# Tuning a nanobody against a Chloroflexota Aha1-like protein

The starting design was a 122-residue nanobody that sat with CDR2 against an aromatic patch of its target, CDR1 alongside, and CDR3 across a basic stretch. The target was an Activator of Hsp90 ATPase homologue 1/2-like C-terminal domain-containing protein from unclassified Chloroflexota. All structures and outcomes here were computed, not measured experimentally.

Target sequence: MAADLENAHRISLSQRSGRAPVKTIRQTATIRGATPHDIYETIMDPKKHTKLSRQPTTVSRRVGGAFKVGHDLEGKNLKLTKDRRIVQTWRANNWPKGTYSKATFAFARAGGGTRVTFTQTGVPDQFYGEISQGWRDYYWKPLRKQFGSRGPEGR

Starting nanobody: EVQLVESGGGVVQPGGSLRLSCAASGFEVIAASMYWYRQAAGIERELIASISFMVGPYYVDSVKGRFTISRDNSENTMYLQMNSLRAEDTGLYYCAASELDEEDLTKWKKYWGQGTLVTVSS

Co-folded model of the target and the binder:
Amino acid sequence: MAADLENAHRISLSQRSGRAPVKTIRQTATIRGATPHDIYETIMDPKKHTKLSRQPTTVSRRVGGAFKVGHDLEGKNLKLTKDRRIVQTWRANNWPKGTYSKATFAFARAGGGTRVTFTQTGVPDQFYGEISQGWRDYYWKPLRKQFGSRGPEGR
Amino acid sequence: EVQLVESGGGVVQPGGSLRLSCAASGFEVIAASMYWYRQAAGIERELIASISFMVGPYYVDSVKGRFTISRDNSENTMYLQMNSLRAEDTGLYYCAASELDEEDLTKWKKYWGQGTLVTVSS
């Protein structure tokens, strides 16, 4: 109870400057050798996501269903358009309690691969750099490694 | 098979610096949760720093601002940069890693190095 009141007071004080301290991540990655289906399934399938992240992962395929990557990330599916778009609430475990961003993945064919357009709104400013780099290091780079060895013609 | 090998320990005066390395084989350092532990004489091993999947580093209060954990994927090595060293930083330093259990993808296995000695003395 006292901690809840102190958190509310702290939030009110931070907003006296007229704005919550959040940033938006916007990234584009082209994954050669992968279809939109390949990338969508890598995110939405528990075993494939586990192999990509090297963290035990659970993920529901239902709107409103939850996901969890290791002990580090969690959220819920807000909108799912098969092979085209994933929208989720999303947070890392070191964020202030109850703080979520909104992550959007959009997939489109681009030549012999797939262009991923990624937008994440509501990222706390203090975590922006690490999360932005984290997407590059733990998602786009491993995806390019996984599918890039296949090439447009296969393996 | 997973192996972790620490290096970089030594004798240093108070206020000095050391850089510890933990060379990994059998897994990718960027894909694991990795840890530095410290064991002083007569005391149980304590976690002092960690780095994990997408989440920034954790430090115990006694080293925060003085120690920096990092990873270099090209060398498959984790580092601990220790600045402003104090006598109480003396001890054996262990790296550890939690890596996906290939036999059960819902679980981790934890691995330990052998330790490297850091002595901070006048």

Numbering runs sequentially along each chain, not by an antibody scheme. The binder's F53 and M54 lay against target Y138 and Y139, while its E99 and E102 formed salt bridges with target R54. Each variant mutated the baseline, meaning the best nanobody so far.

## CDR2 and the far end of CDR3

The first variant combined V55L and W108F. V55 had touched target D72 and N94, while W108 had hydrogen-bonded to target Q55 and rested on P56, G70 and H71. The predicted result was a gain in binding over the start, and both mutations were kept. L55 also reached target A92, and F108 retained the packing without the hydrogen bond. Leucine's reach may have helped, though neither mutation was tested alone.

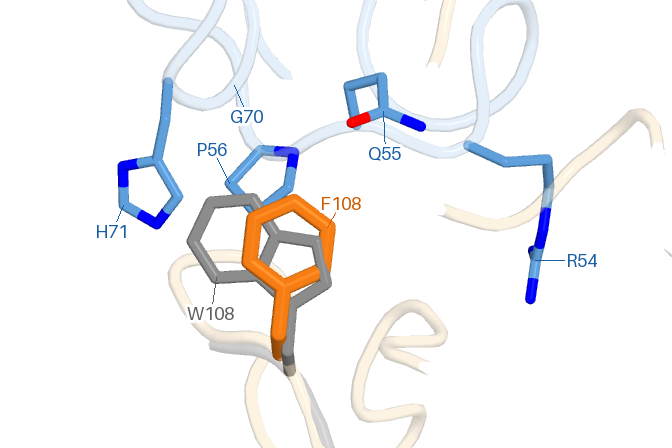
W108F beside target Q55, P56, G70 and H71, with the old side chain gray, the new one orange and target residues blue. These views use one predicted model apiece and draw its polar contacts as dashes; the text counts only contacts that most of the models share.

L105F replaced a CDR3 leucine that lay against target K51. This variant showed sharply reduced predicted binding and was dropped. The ring met target K47 instead, and contacts shifted across all three binder loops, suggesting that it did not fit the leucine's spot.

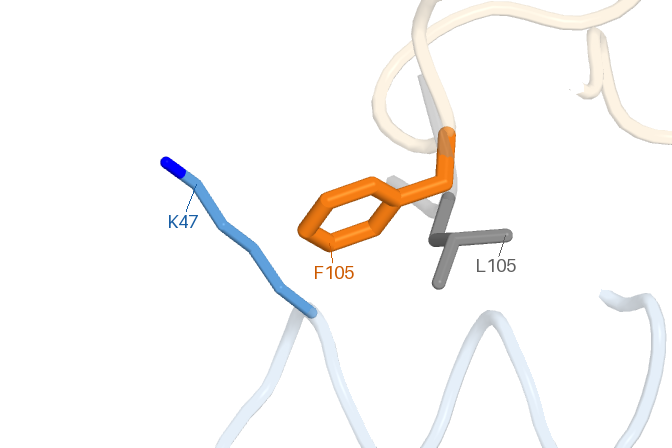
L105F near target K47, with the old binder laid onto the new pose.

## The loops around target Y138

I30H and F53P came together. In CDR1, I30 had touched target D137 and Y138; in CDR2, F53 had spanned target S53, Q55, V69, L73, Y138 and Y139. The predicted consequence for complex formation was a large loss, so the baseline stayed. The variant could not be placed reliably on the target, leaving no contacts to explain why.

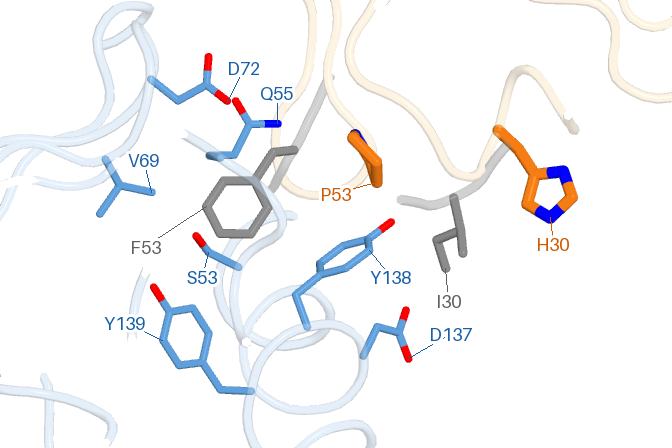
I30H and F53P with target S53, Q55, D137, Y138 and Y139.

F53R put a positive charge in place of that same broadly packed ring. Modelled binding fell far below the baseline. R53 touched target Y138 but sat close to target R54, the pose shifted, and binder I30 lost Y138. Repulsion between the arginines was a plausible cause.

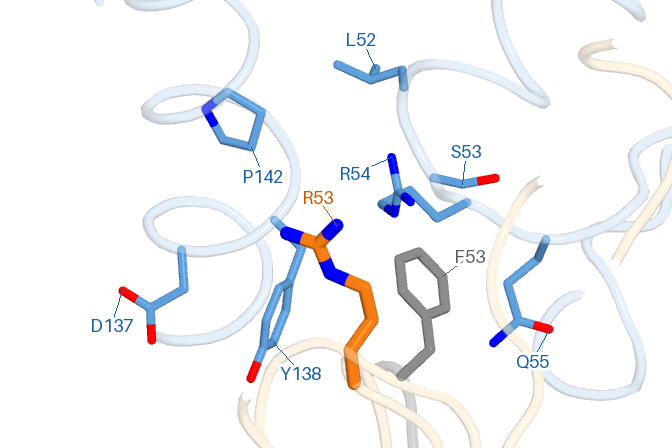
F53R among target S53, R54, Q55 and Y138.

## CDR3 beside target P56

T106P and K107S changed two residues that only grazed target P56. The variant showed greatly reduced predicted binding and was discarded. With no dependable bound structure, the cause remained uncertain, although proline may have distorted the loop.

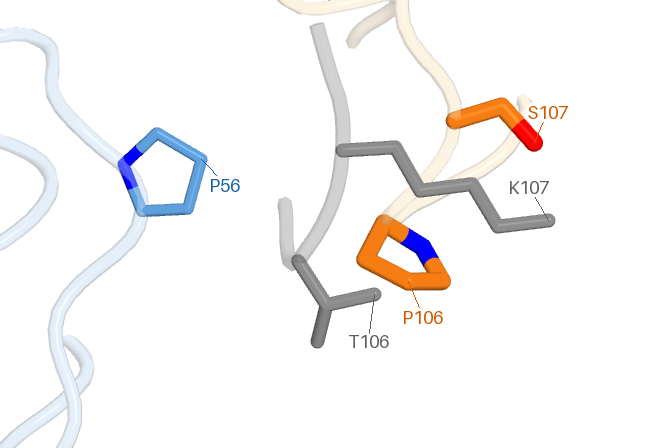
T106P and K107S near target P56, with the variant laid onto the earlier design's pose.

## CDR2 and the charged contacts

S52R was paired with M54F. S52 had only brushed target D72 and Y138, while M54 had nestled among target W90, G134, W135, Y138 and Y139. The computed effect on complex formation was a gain, and both mutations entered the baseline. R52 formed a salt bridge with D72, and F54 added target L73 and I131 to the methionine's contacts. Charge pairing, fuller hydrophobic packing or both could have been responsible.

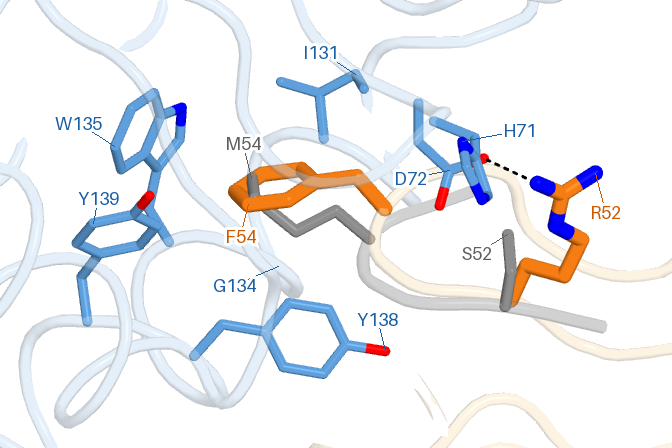
S52R and M54F with target D72, I131, W135, Y138 and Y139.

G56A added a methyl group where CDR2 skimmed target E130. Predicted binding came out about level with the baseline, so glycine stayed. A56 rested against E130, but a methyl beside an acidic side chain presumably offered little.

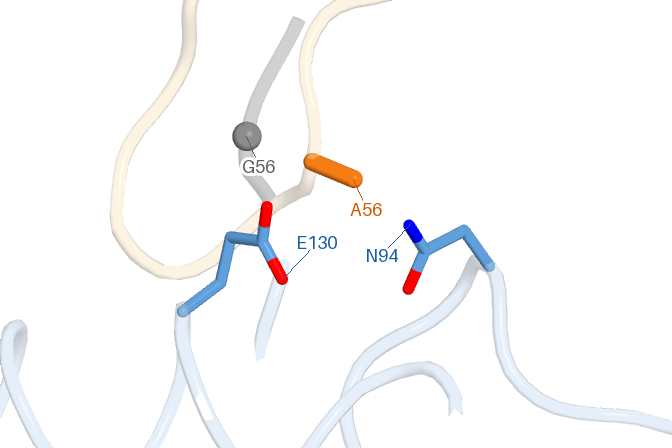
G56A beside target N94 and E130.

R52H and E102K altered the binder's salt-bridge partners for target D72 and R54, respectively. The variant showed reduced predicted binding and was dropped. H52 hardly reached D72, K102 found no stable partner, and binder E99 also lost its bridge to R54. Binder E28 picked up that arginine, apparently without making up the difference.

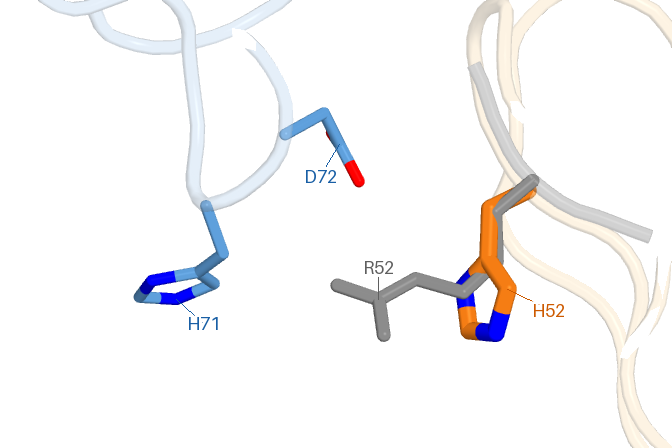
R52H next to target H71 and D72.

G56H and E99W replaced the glycine near target E130 and the other CDR3 glutamate paired with target R54. The predicted consequence was a large loss. H56 hydrogen-bonded to E130 and touched target F127, but W99 made no lasting contact, and binder E102 let go of R54. Losing both bridges probably outweighed anything the histidine added.

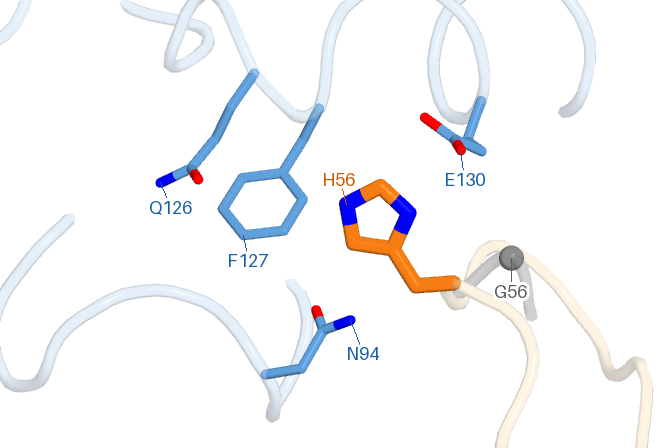
G56H with target N94, F127 and E130.

F53P was then tried alone, removing the ring that stretched from target S53 and Q55 to Y138 and Y139. Modelled binding improved over the baseline, and proline was carried forward. P53 touched only Y138, so its contacts did not explain the gain; it may have stabilized a useful CDR2 turn. This cast suspicion on I30H in the earlier pair, although the neighbors at 52 and 54 had also changed since then.

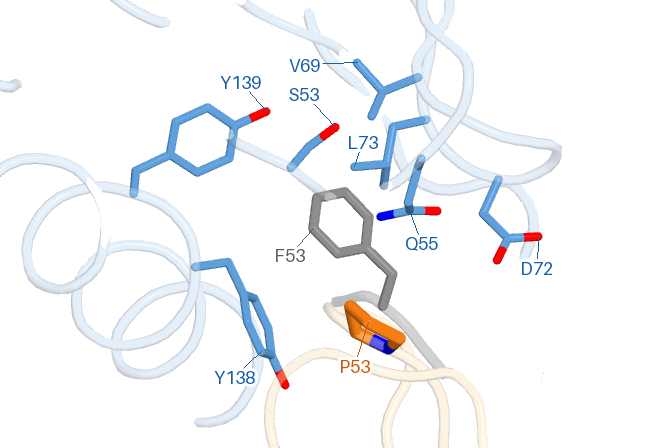
F53P among target S53, Q55, V69, L73, Y138 and Y139.

## Target R54 and the neighboring aromatic patch

L100D put an acid where a CDR3 leucine had lain against target T50, R54 and P56. The variant showed much weaker predicted binding and was rejected. D100 only grazed target Q55 and P56, and both CDR3 bridges to R54 disappeared. Lost nonpolar packing and crowded negative charges were likely reasons.

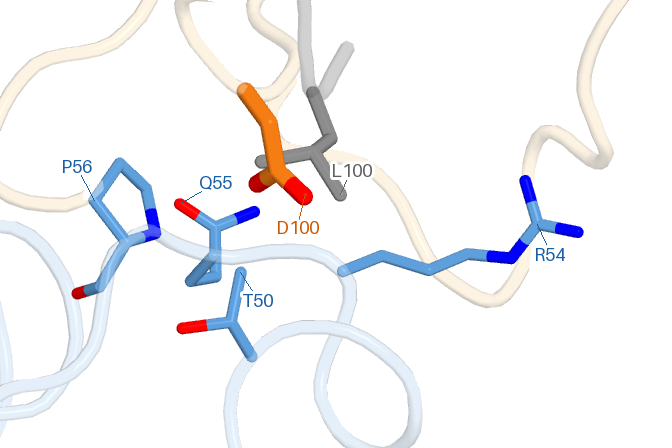
L100D beside target T50, R54, Q55 and P56.

A31Q came with R52H. A31, in CDR1, had scarcely met target S53 and Y138, whereas R52 had paired with target D72. The computed effect was a large loss, and neither was kept. Q31 hydrogen-bonded to the backbone of target L52 and touched R54 and P142, but H52 met D72 without a salt bridge, and binder L100 lost target T50 and P56. Both variants carrying R52H fared worse, which pointed to the missing bridge without proving it.

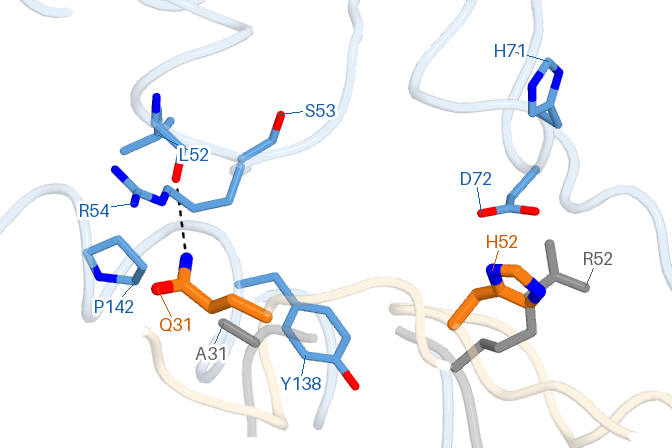
A31Q and R52H with target L52, R54, D72 and P142.

F54M and F108Y changed the ring in the target's W90 and W135 pocket and the ring against target Q55, P56, G70 and H71. The predicted result was rough parity with the baseline, which was retained. M54 gave up target I131 and Y139, while Y108 hydrogen-bonded to Q55 but left G70. The mutations may each have been neutral, or may have offset one another.

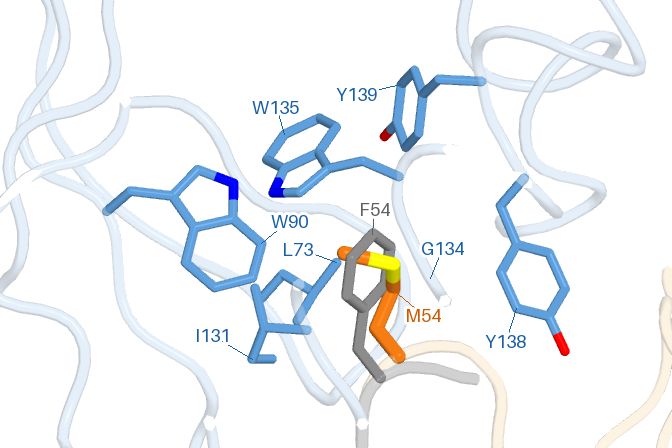
F54M among target L73, W90, I131, W135, Y138 and Y139.

A31F enlarged the alanine that sat just within reach of target S53 and Y138. This variant showed improved predicted binding and became the baseline. F31 lay against target R54, Y138 and P142, its backbone hydrogen-bonded to Q55, and binder I30 regained its packing against Y138. The ring probably filled unused space, where arginine, tyrosine and proline all offered surfaces suited to an aromatic partner.

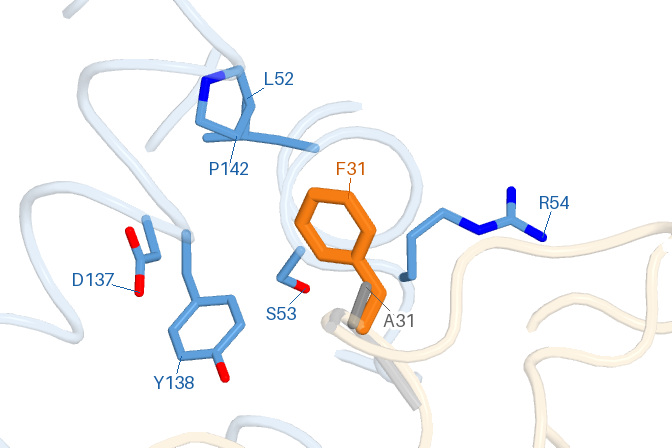
A31F near target R54, Y138 and P142, with the old binder laid onto the new pose.

## CDR2 at target D72 and N94

R52S and L55I replaced the arginine bridging to target D72 and the leucine touching target D72, A92 and N94. The predicted consequence for complex formation was a loss, so the baseline held. S52 made only a hydrogen bond to D72, and I55 kept the packing but lost a backbone hydrogen bond to N94. Either change could have been costly.

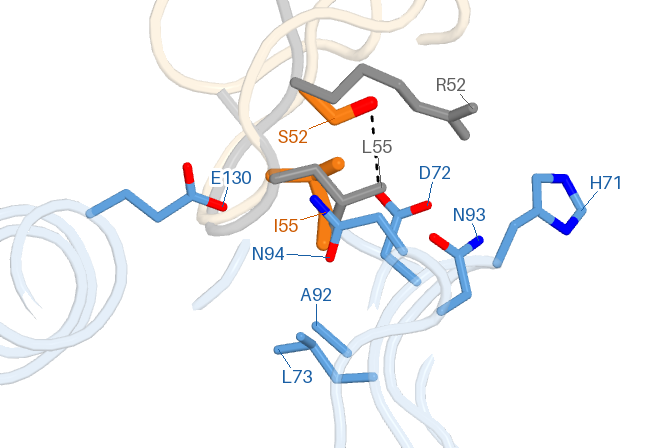
R52S and L55I with target D72, A92 and N94.

## CDR3 between target T50 and P56

L100E placed a longer acid at the leucine contacting target T50, R54 and P56. Modelled binding dropped far below the baseline. E100 moved toward target G70 and H71, hydrogen-bonding to the H71 backbone, while binder E99 and E102 again lost R54. As with aspartate, an extra acid seemed to disrupt the existing pairs.

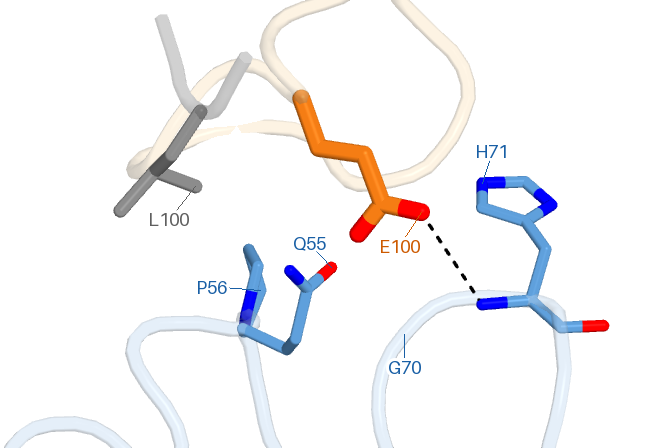
L100E near target P56, G70 and H71, with the old binder laid onto the new pose.

L100V shortened the same leucine while keeping it nonpolar. The variant showed essentially unchanged predicted binding, so leucine stayed. V100 held target T50, R54 and P56, added Q55, and made a backbone-to-backbone hydrogen bond with R54. A smaller aliphatic residue apparently served about as well.

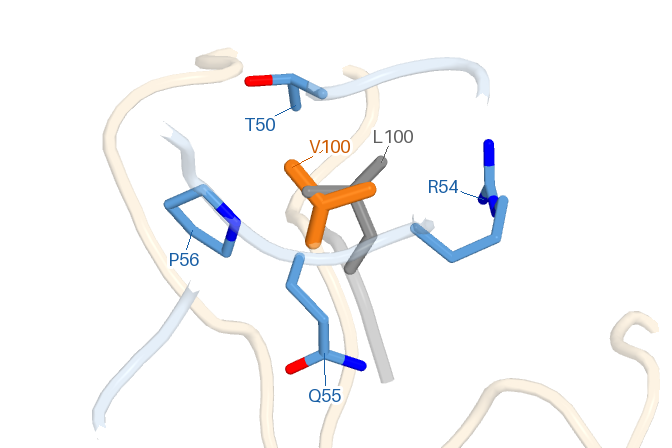
L100V beside target T50, R54, Q55 and P56.

## The interface as a whole

The best design carried A31F, S52R, F53P, M54F, V55L and W108F. It had a confidently modelled interface and was predicted to bind far better than the start.

Final nanobody: EVQLVESGGGVVQPGGSLRLSCAASGFEVIFASMYWYRQAAGIERELIASIRPFLGPYYVDSVKGRFTISRDNSENTMYLQMNSLRAEDTGLYYCAASELDEEDLTKFKKYWGQGTLVTVSS

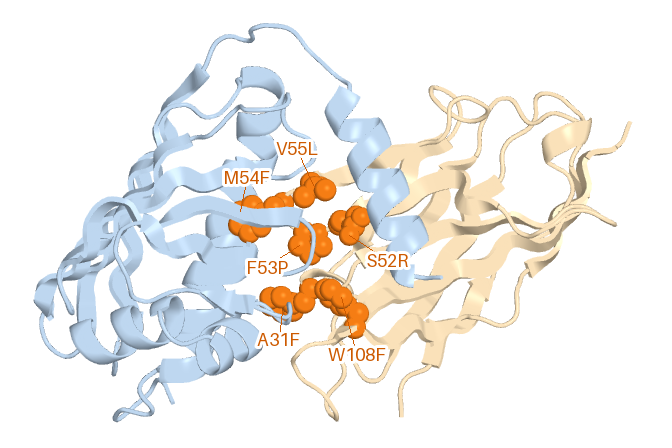
The final complex, with the target pale blue, the binder pale orange and side chains that differ from the start as orange spheres.

The predictions favored hydrophobic packing around target Y138, flanked by salt bridges. In CDR1, that meant retaining I30 and placing an aromatic ring at 31. In CDR2, it meant arginine at 52 facing target D72, proline at 53, a large nonpolar side chain at 54 and leucine at 55, although only the proline was tested alone. In CDR3, the favored arrangement had acids at 99 and 102 for target R54, leucine or valine at 100, leucine at 105 and an aromatic at 108 against target P56.

The predictions disfavored arginine at binder position 53, acids at 100 and phenylalanine at 105, along with the I30H/F53P and T106P/K107S pairs. Every variant that gave up the bridge to target D72 or the CDR3 bridges to target R54 was predicted to bind worse, even when it gained hydrogen bonds elsewhere.